# A minibinder against a NusB/RsmB/TIM44 domain

The surface covered by the binder was mostly helical, with leucines and phenylalanines lying among glutamates and a few basic residues. It belonged to a NusB/RsmB/TIM44 domain-containing protein from a Chlamydiota bacterium.

The target sequence: MQGPLLNNPCKAVVREGIISPMLAQKKFREIILQLLFSIDMGEGKQEEILPLLMRELSVSKKIVTQAFERATSIWEKRQSLDQKIGELSQTYDFTRIGRVEQNVLRLGVYELEAQEIDHEVAIAEAIRLARKFASPEAASFVNAILHHAAFPV

The starting minibinder, 71 residues long: MSFEEFVRLVEDRGDLREIVEYVIERSGGELAENAERLYKEYLEAKKSNEGEARLYAILLKPLARRYIYNQ

The predicted pose of the binder on its target:
């Protein structure tokens, strides 16, 4: 799908990066997750963490700045995101969910609510993040929660 | 260890134990307690998932530099 669908805001944001669209999207989400995790842990000072991420991940200042803006937007919505995650989990309150899983879920629910990308893409990426940064068990949990969020009945 | 050697060690090798020890020895209170807590979490994550360990490593690496330059 090319040409007339150039107005997709999610694709436009990814394409402002230097890297190919698919690889840029995956790397961009990993940076967002790191930034959410860092903010959540009380260590998300922009002036310290962005230069480090640029060096460690070999990414531009533009990309890390955009990821920081997105992470901040998600963090600002955390109260409503966390409430929804807690309702969807049924078995656990939000505070019993692992810290990595919490932030993967925050990003996932945020993307589902924005409706800027296909629900299947948002869910698949959240599963990938949970597997990479937590565990296969965490990935299964994230899958169940986000599927409920995307298809509530 | 000289200041210059420590900065080089932090930047080149990322020796997280030395970073944590430096912060604990030079700071007190909440900063030292946070450094110890984050390092404990890092060690636990490293036993099971390198991706999670990396999330913690990114938090730990700037602590010595923060303390040195904000004293």
């Amino acid at each position: 799908m090319q040409g007339p669908l150039l107005n997709n805001p999610c694709k436009a944001v990814v394409r402002e990066g230097i890297i190919s669209p698919m690889l840029a999207q995956k790397k961009f989400r990993e940076i967002i997750l790191q930034l959410l995790f860092s903010i959540d842990m009380g260590e998300g000072k922009q002036e310290e963490i962005l230069p480090l991420l640029m060096r460690e991940l070999s990414v531009s200042k533009k990309i890390v700045t955009q990821a920081f803006e997105r992470a901040t937007s998600i963090w600002e919505k955390r109260q409503s995101l966390d409430q929804k995650i807690g309702e969807l989990s049924q078995t656990y309150d939000f505070t019993r969910i692992g810290r990595v899983e919490q932030n993967v879920l925050r990003l996932g629910v945020y993307e589902l609510e924005a409706q800027e990308i296909d629900h299947e893409v948002a869910i698949a990426e959240a599963i990938r993040l949970a597997r990479k940064f937590a565990s296969p068990e965490a990935a299964s949990f994230v899958n169940a929660i986000l599927h409920h969020a995307a298809f509530p009945v | 260890m000289s200041f210059e050697e420590f900065v080089r060690l932090v930047e080149d090798r990322g020796d997280l134990r030395e970073i944590v020890e430096y912060v604990i020895e030079r700071s007190g209170g909440e900063l030292a307690e946070n450094a110890e807590r984050l390092y404990k979490e890092y060690l636990e994550a490293k036993k099971s998932n390198e991706g999670e360990a990396r999330l913690y490593a990114i938090l730990l690496k700037p602590l010595a530099r923060r303390y040195i330059y904000n004293q």

All structures here were computed, so every effect on binding is a prediction, not a measurement. Each trial changed the incumbent, the best design so far. Residues belong to the binder unless marked as the target's.

## The fourth helix and the acidic edge

Trial 1 changed Glu52 to Leu, Tyr56 to Glu and Arg66 to Phe. Glu52 had touched target Val100, Tyr56 had touched target Phe37, and Arg66 had formed salt bridges with target Glu43 and Glu48. With these changes, the binder ranked far below the incumbent in predicted binding. It could not be placed reliably, perhaps because aromatic packing and charge pairing were removed together.

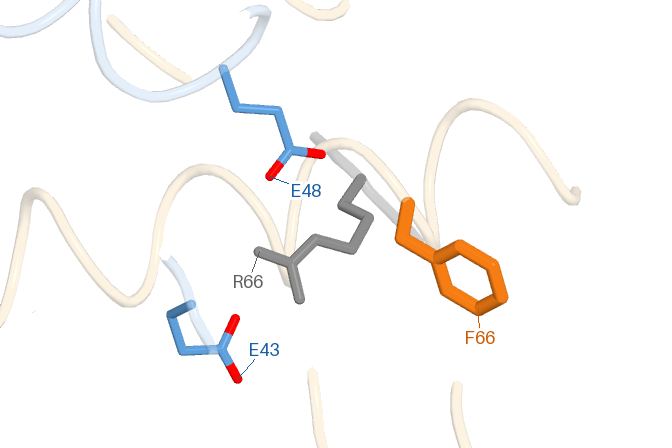
Arg66 (gray) to Phe (orange), overlaid on the earlier pose, with target Glu43 and Glu48 (blue). The close-ups each come from a single predicted structure, whose polar contacts are dashed; only those that persist from model to model count as bonds in the text.

Trial 2 changed Leu55 to His and the salt-bridging Arg66 to Gln. Leu55 had nestled among target Gln34, Phe37, Val100 and Phe133. The pair made the modelled interaction far weaker. No dependable pose emerged; polar histidine may have suited that greasy pocket poorly.

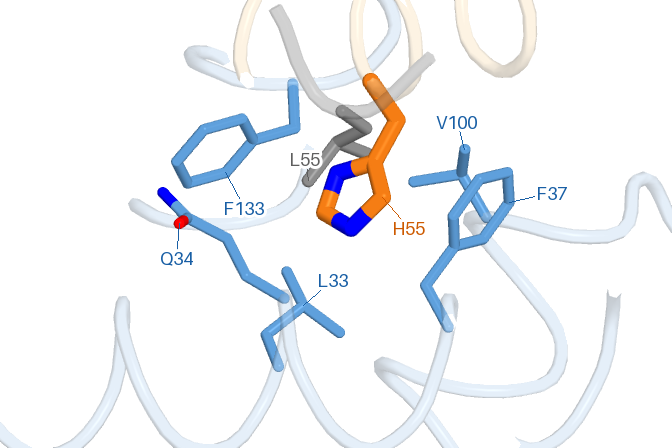
Leu55 to His, with target Gln34, Phe37, Val100 and Phe133.

Trial 3 changed Asn34 to Lys and Lys40 to Glu in the third helix, and Leu63 to Pro in the fourth. Asn34 and Leu63 had grazed target Glu43, while Lys40 had no lasting contact. Predicted binding improved, and all three changes were carried forward. Lys34 formed a salt bridge with target Glu43 and hydrogen-bonded to the backbone of target Met41 and Gly42, a plausible source of the gain. Pro63 also rested against that glutamate, while Glu40 stayed unengaged.

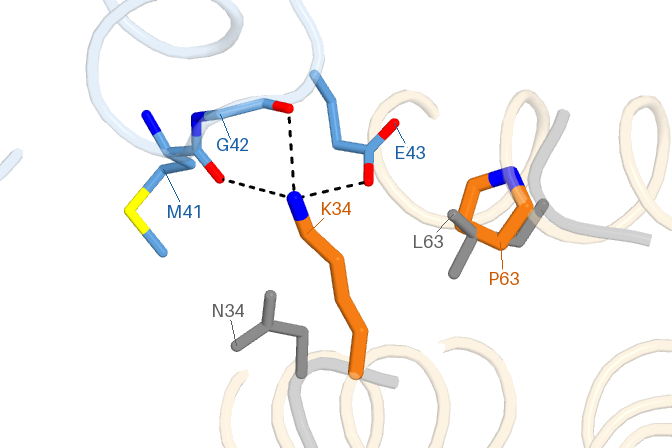
Asn34 to Lys and Leu63 to Pro, with target Met41, Gly42 and Glu43.

## The hydrophobic centre and its borders

Trial 4 changed Asn49 to Thr, Leu59 to Val and Lys61 to Arg. Asn49, in a loop, had contacted target Phe133 and Ala134; Leu59 had covered target Phe37, Ser38 and Met41; Lys61 had paired with target Glu56. The set was predicted to be highly detrimental to binding. Its placement was uncertain, so contacts could not explain why.

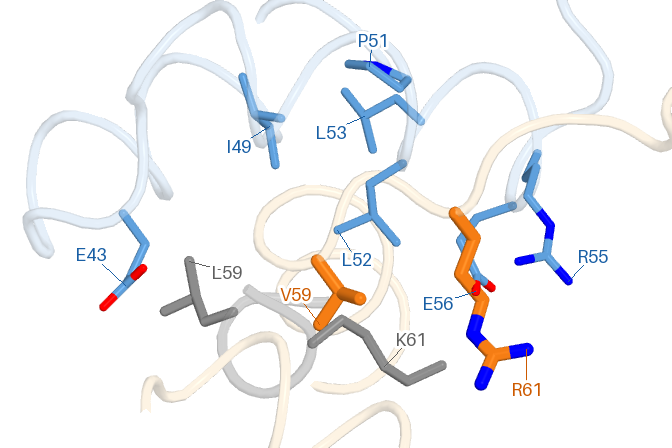
Leu59 to Val and Lys61 to Arg, overlaid on the earlier pose, with target Glu43, Leu52 and Glu56.

Trial 5 changed Asn49 to Ser, Glu52 to Leu and Leu59 to Val, replacing neighbours of target Phe133, Val100 and Phe37, respectively. The computed verdict was greatly weakened binding, again without a trustworthy pose. Valine, shared with the previous trial, is shorter than leucine and less comfortable in helices, which made it a suspect.

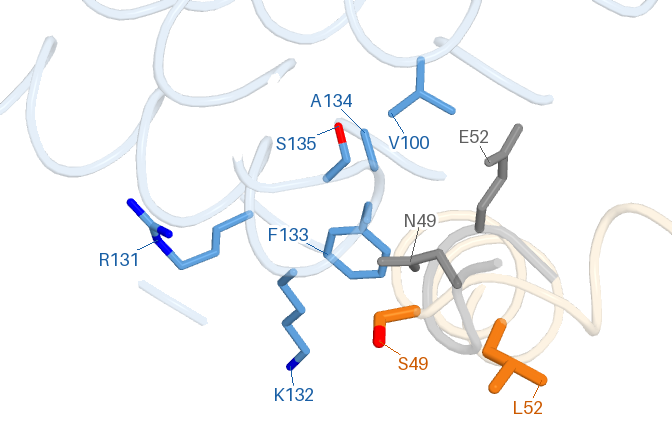
Asn49 to Ser and Glu52 to Leu, overlaid on the earlier pose, with target Val100, Phe133 and Ala134.

Trial 6 changed Ile58 to Phe and Pro62 to Ala. Ile58 had leaned on target Gln34 and Leu53, and Pro62 on target Leu52. The prediction marked the pair as affinity-reducing. Phe58 additionally reached target Ile49, Leu52 and Glu56, while Ala62 touched target Glu43 instead of Leu52. The ring may have been too bulky, or alanine too small.

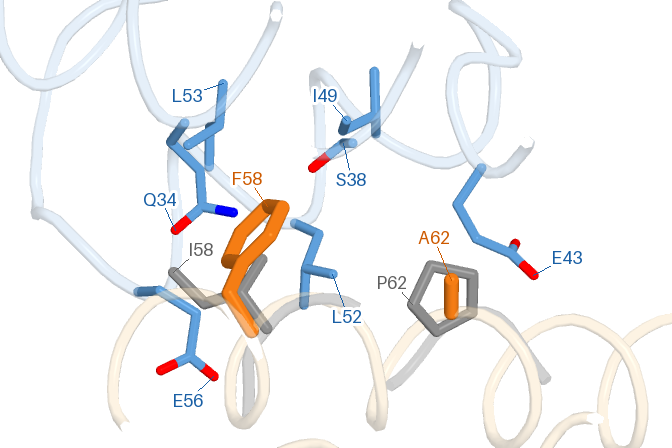
Ile58 to Phe and Pro62 to Ala, with target Gln34, Glu43, Leu52 and Leu53.

Trial 7 changed Pro62 to Leu and Pro63 to Val, where the prolines had met target Leu52 and Glu43, respectively. The binder ranked above the incumbent in predicted binding and replaced it. Leu62 spanned target Glu43, Ile49 and Leu52, and Val63 stayed against target Glu43, although Arg66 lost its bridge to target Glu48. Fuller hydrophobic packing and restored helical hydrogen bonding probably helped.

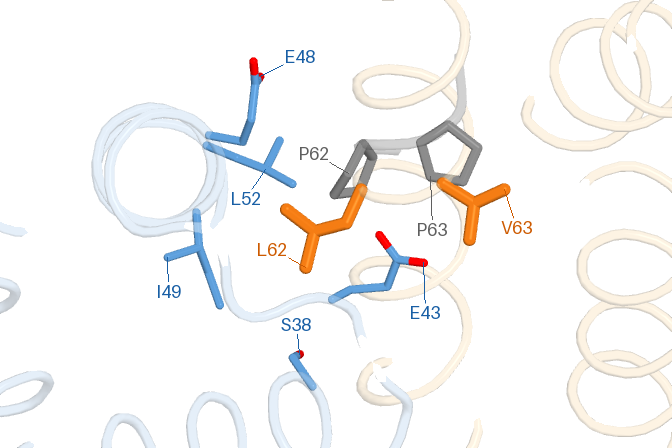
Pro62 to Leu and Pro63 to Val, with target Glu43, Ile49 and Leu52.

Trial 8 changed Lys34 to Ser, Ile58 to Tyr and Tyr69 to Glu. Lys34 had paired with target Glu43, Ile58 had touched target Gln34, Leu53 and Glu56, and Tyr69 had brushed target Lys45 and Glu48. The modelled interaction became far weaker. Tyr58 hydrogen-bonded to the backbone of target Ile49, but Ser34 lost the salt bridge and Glu69 found no partner. Lost charge pairing or aromatic crowding could have been responsible.

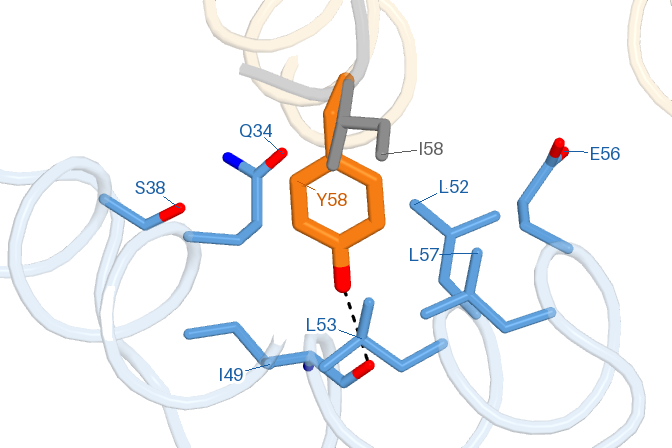
Ile58 to Tyr, with target Gln34, Ile49, Leu52 and Leu53.

## Around target Phe37 and Phe133

Trial 9 changed Leu38 to Met, Leu55 to His and Arg66 to Asn. Leu38 had skimmed target Met41, Leu55 had filled its pocket, and Arg66 had paired with target Glu43. Predicted binding worsened sharply. Met38 settled against target Met41, but His55 lost target Val100 and Asn66 made no salt bridge. Either loss might have mattered.

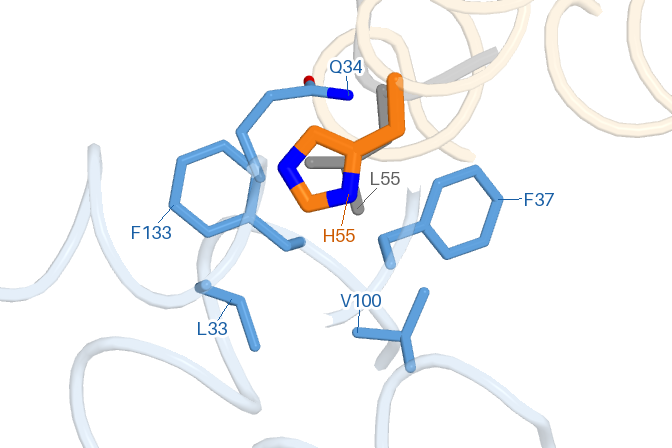
Leu55 to His, with target Leu33, Phe37, Val100 and Phe133.

Trial 10 changed Asn49 to Thr and Asn70 to Glu. Asn49 had hydrogen-bonded to the backbone of target Arg131, Lys132 and Ala134; Asn70 had no regular partner. The pair was predicted to be neutral for binding and was not kept. Thr49 only brushed that stretch, Glu70 remained free, and Tyr69 gained a hydrogen bond to target Lys45. The asparagine's bonds were apparently dispensable, or compensated for.

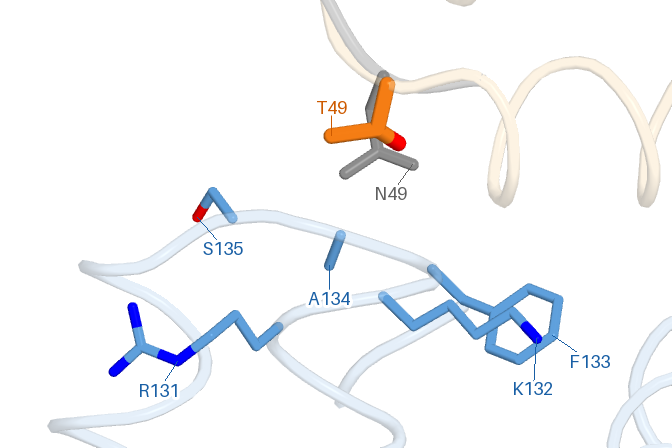
Asn49 to Thr, with target Arg131 through Ser135.

Trial 11 changed Lys34 to Gln, Gly51 to Asp and Leu55 to Tyr, replacing the salt-bridging lysine, a glycine grazing target Lys132 and Phe133, and the pocket leucine. The computed call was much weaker binding. Gln34 offered target Glu43 only a hydrogen bond, and Asp51 pressed against the glycine's neighbours. Tyr55 reached the backbone of target Glu30 but left target Val100, suggesting a poor fit.

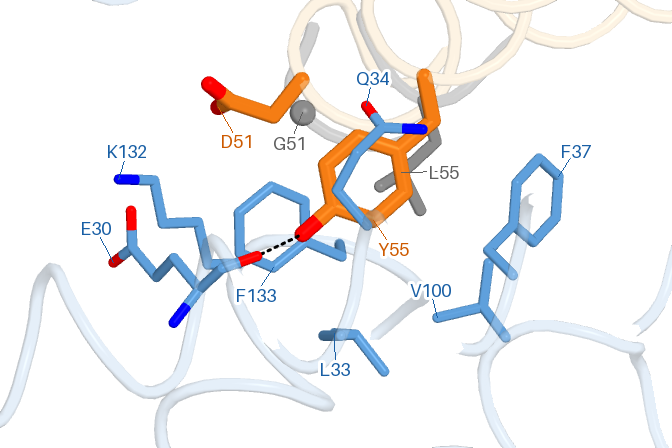
Leu55 to Tyr and Gly51 to Asp, with target Glu30, Val100, Lys132 and Phe133.

## The flank near target Glu56 and the adjoining face

Trial 12 changed Gly51 to Gln, Ile58 to Leu and Tyr69 to Phe. Of the originals, only Ile58 had made firm contact, with target Gln34, Leu53 and Glu56. The set was classed as lowering predicted affinity. Gln51 met target Lys132 and Phe133, and Phe69 met target Glu48, but Leu58 traded target Gln34 and Glu56 for Leu52. Isoleucine's shape may have mattered.

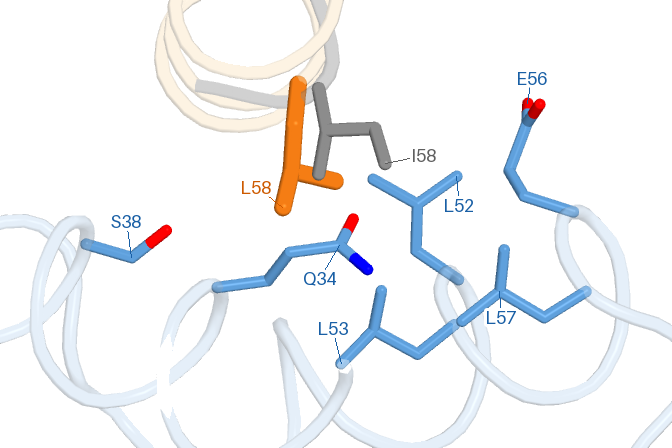
Ile58 to Leu, with target Gln34, Leu52, Leu53 and Glu56.

Trial 13 changed Tyr56 to Phe and Lys61 to Arg. The tyrosine had lain against target Phe37, and the lysine had paired with target Glu56. In predicted binding, the variant ranked alongside the incumbent, which stayed. Both interactions survived, suggesting that a ring and a positive charge sufficed.

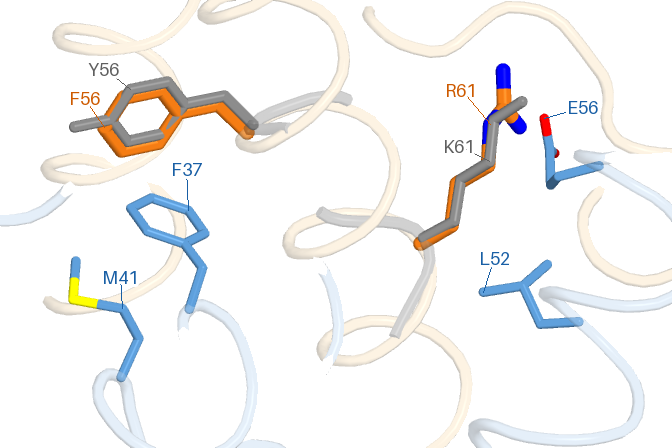
Lys61 to Arg and Tyr56 to Phe, with target Phe37, Leu52 and Glu56.

Trial 14 changed Leu59 to Glu, Leu62 to Pro and Arg66 to Ile. All had contacted target Glu43, with the leucines also covering the hydrophobic centre. The changes made the predicted interaction far weaker. No reliable pose was found; burying a negative charge beside a target glutamate was plausibly costly.

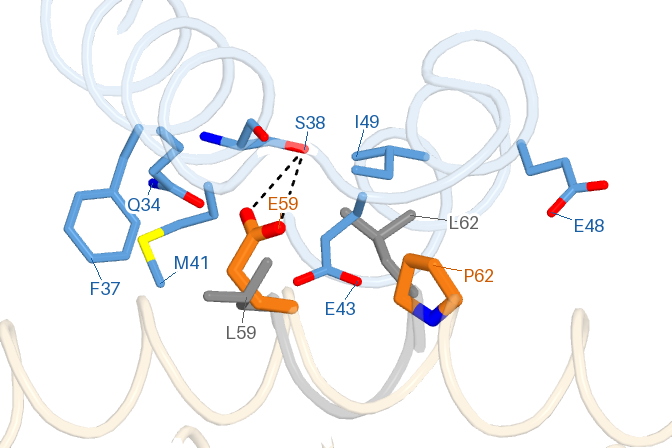
Leu59 to Glu and Leu62 to Pro, with target Phe37, Met41, Glu43 and Ile49.

Trial 15 changed Asn49 to Tyr and Gly51 to Arg, both previously beside target Lys132 and Phe133. Predicted binding worsened greatly. Tyr49 lost steady contact, Arg51 touched target Ala134, and Arg54 gained a salt bridge to target Glu30. The added bulk probably rearranged this end of the interface.

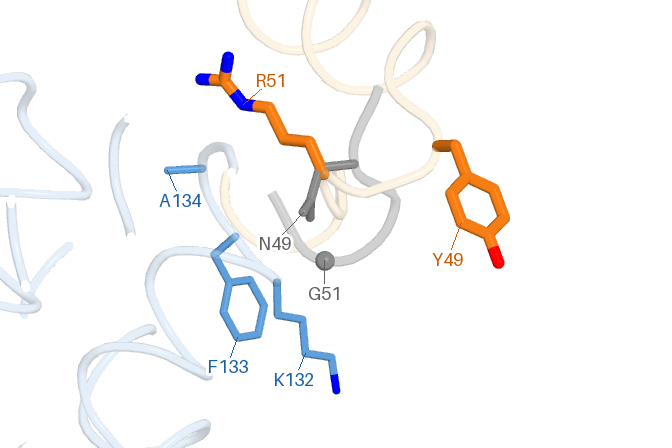
Asn49 to Tyr and Gly51 to Arg, the old binder overlaid on the new pose, with target Lys132, Phe133 and Ala134.

Trial 16 changed Arg13 to Glu, Glu52 to Ile and Arg66 to Tyr. Arg13, in a loop, had hydrogen-bonded to the backbone of target Arg55, Glu52 had made only glancing contacts, and Arg66 had paired with target Glu43. The set was expected to harm binding severely. Ile52 met target Phe133 and Ala134, but Glu13 sat near target Glu56 and Tyr66 lost the salt bridge, suggesting an electrostatic penalty.

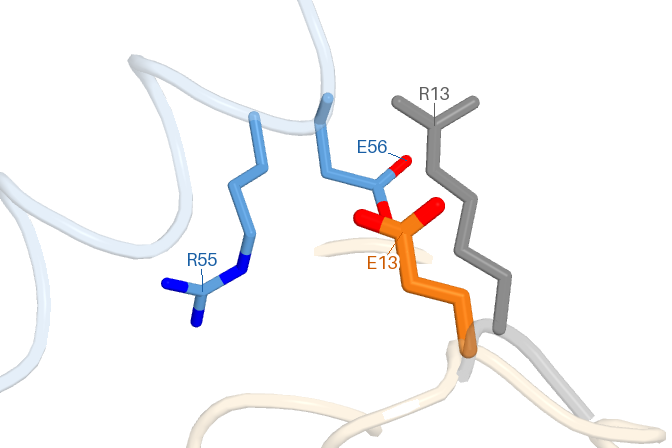
Arg13 to Glu, with target Arg55 and Glu56.

Trial 17 changed Leu55 to Ala, Tyr56 to Leu and Lys61 to Ser, replacing the pocket leucine, the ring on target Phe37 and the partner of target Glu56. The computed verdict was far weaker binding. The binder shifted: Ala55 retained only target Phe37, Leu56 touched target Phe37 and Met41, and Ser61 disengaged. An underfilled pocket and a missing salt bridge were likely contributors.

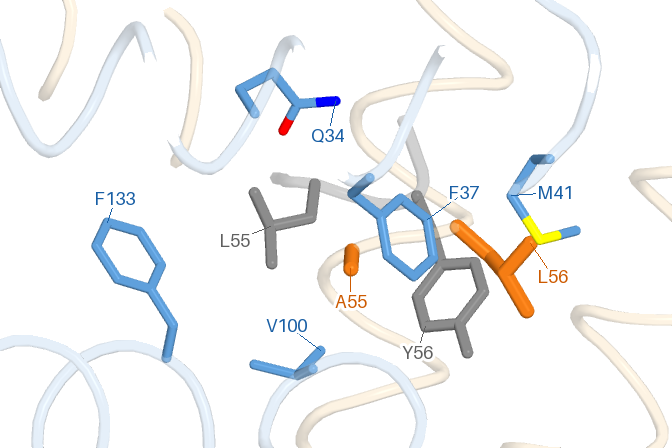
Leu55 to Ala and Tyr56 to Leu, with target Phe37, Met41, Val100 and Phe133.

## The whole interface

The best design came from trial 7. Carrying Lys34, Glu40, Leu62 and Val63, it ranked far above the start in predicted binding.

Its sequence: MSFEEFVRLVEDRGDLREIVEYVIERSGGELAEKAERLYEEYLEAKKSNEGEARLYAILLKLVARRYIYNQ

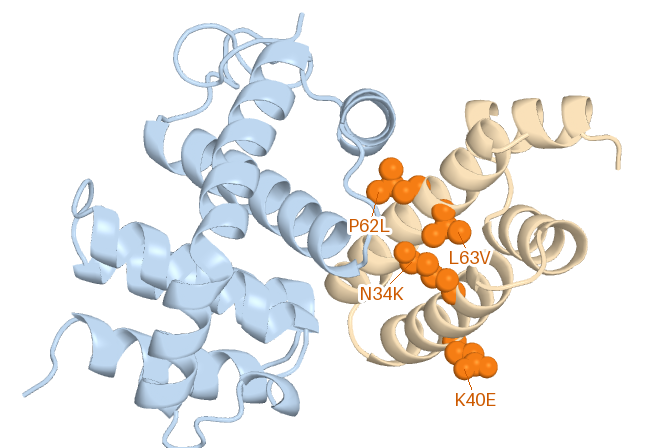
The final complex, target pale blue and binder pale orange, with side chains that differ from the start as orange spheres.

Because changes always came in groups, individual preferences remain inferences. The predictions favored an aliphatic core on the fourth helix: Leu55 among target Phe37, Val100 and Phe133, Ile58 against target Leu53, Leu59 over target Phe37 and Met41, and Leu62 on target Ile49 and Leu52, with an aromatic ring alongside at binder position 56.

Around that core they favored positive charges, with Lys34 and Arg66 facing target Glu43, lysine or arginine at 61 facing target Glu56, and Arg13 on the backbone of target Arg55. They disfavored designs that made the core polar, shrank it or put rings at 55 or 58, added bulk at 51, or stripped positive charge from beside the target's glutamates.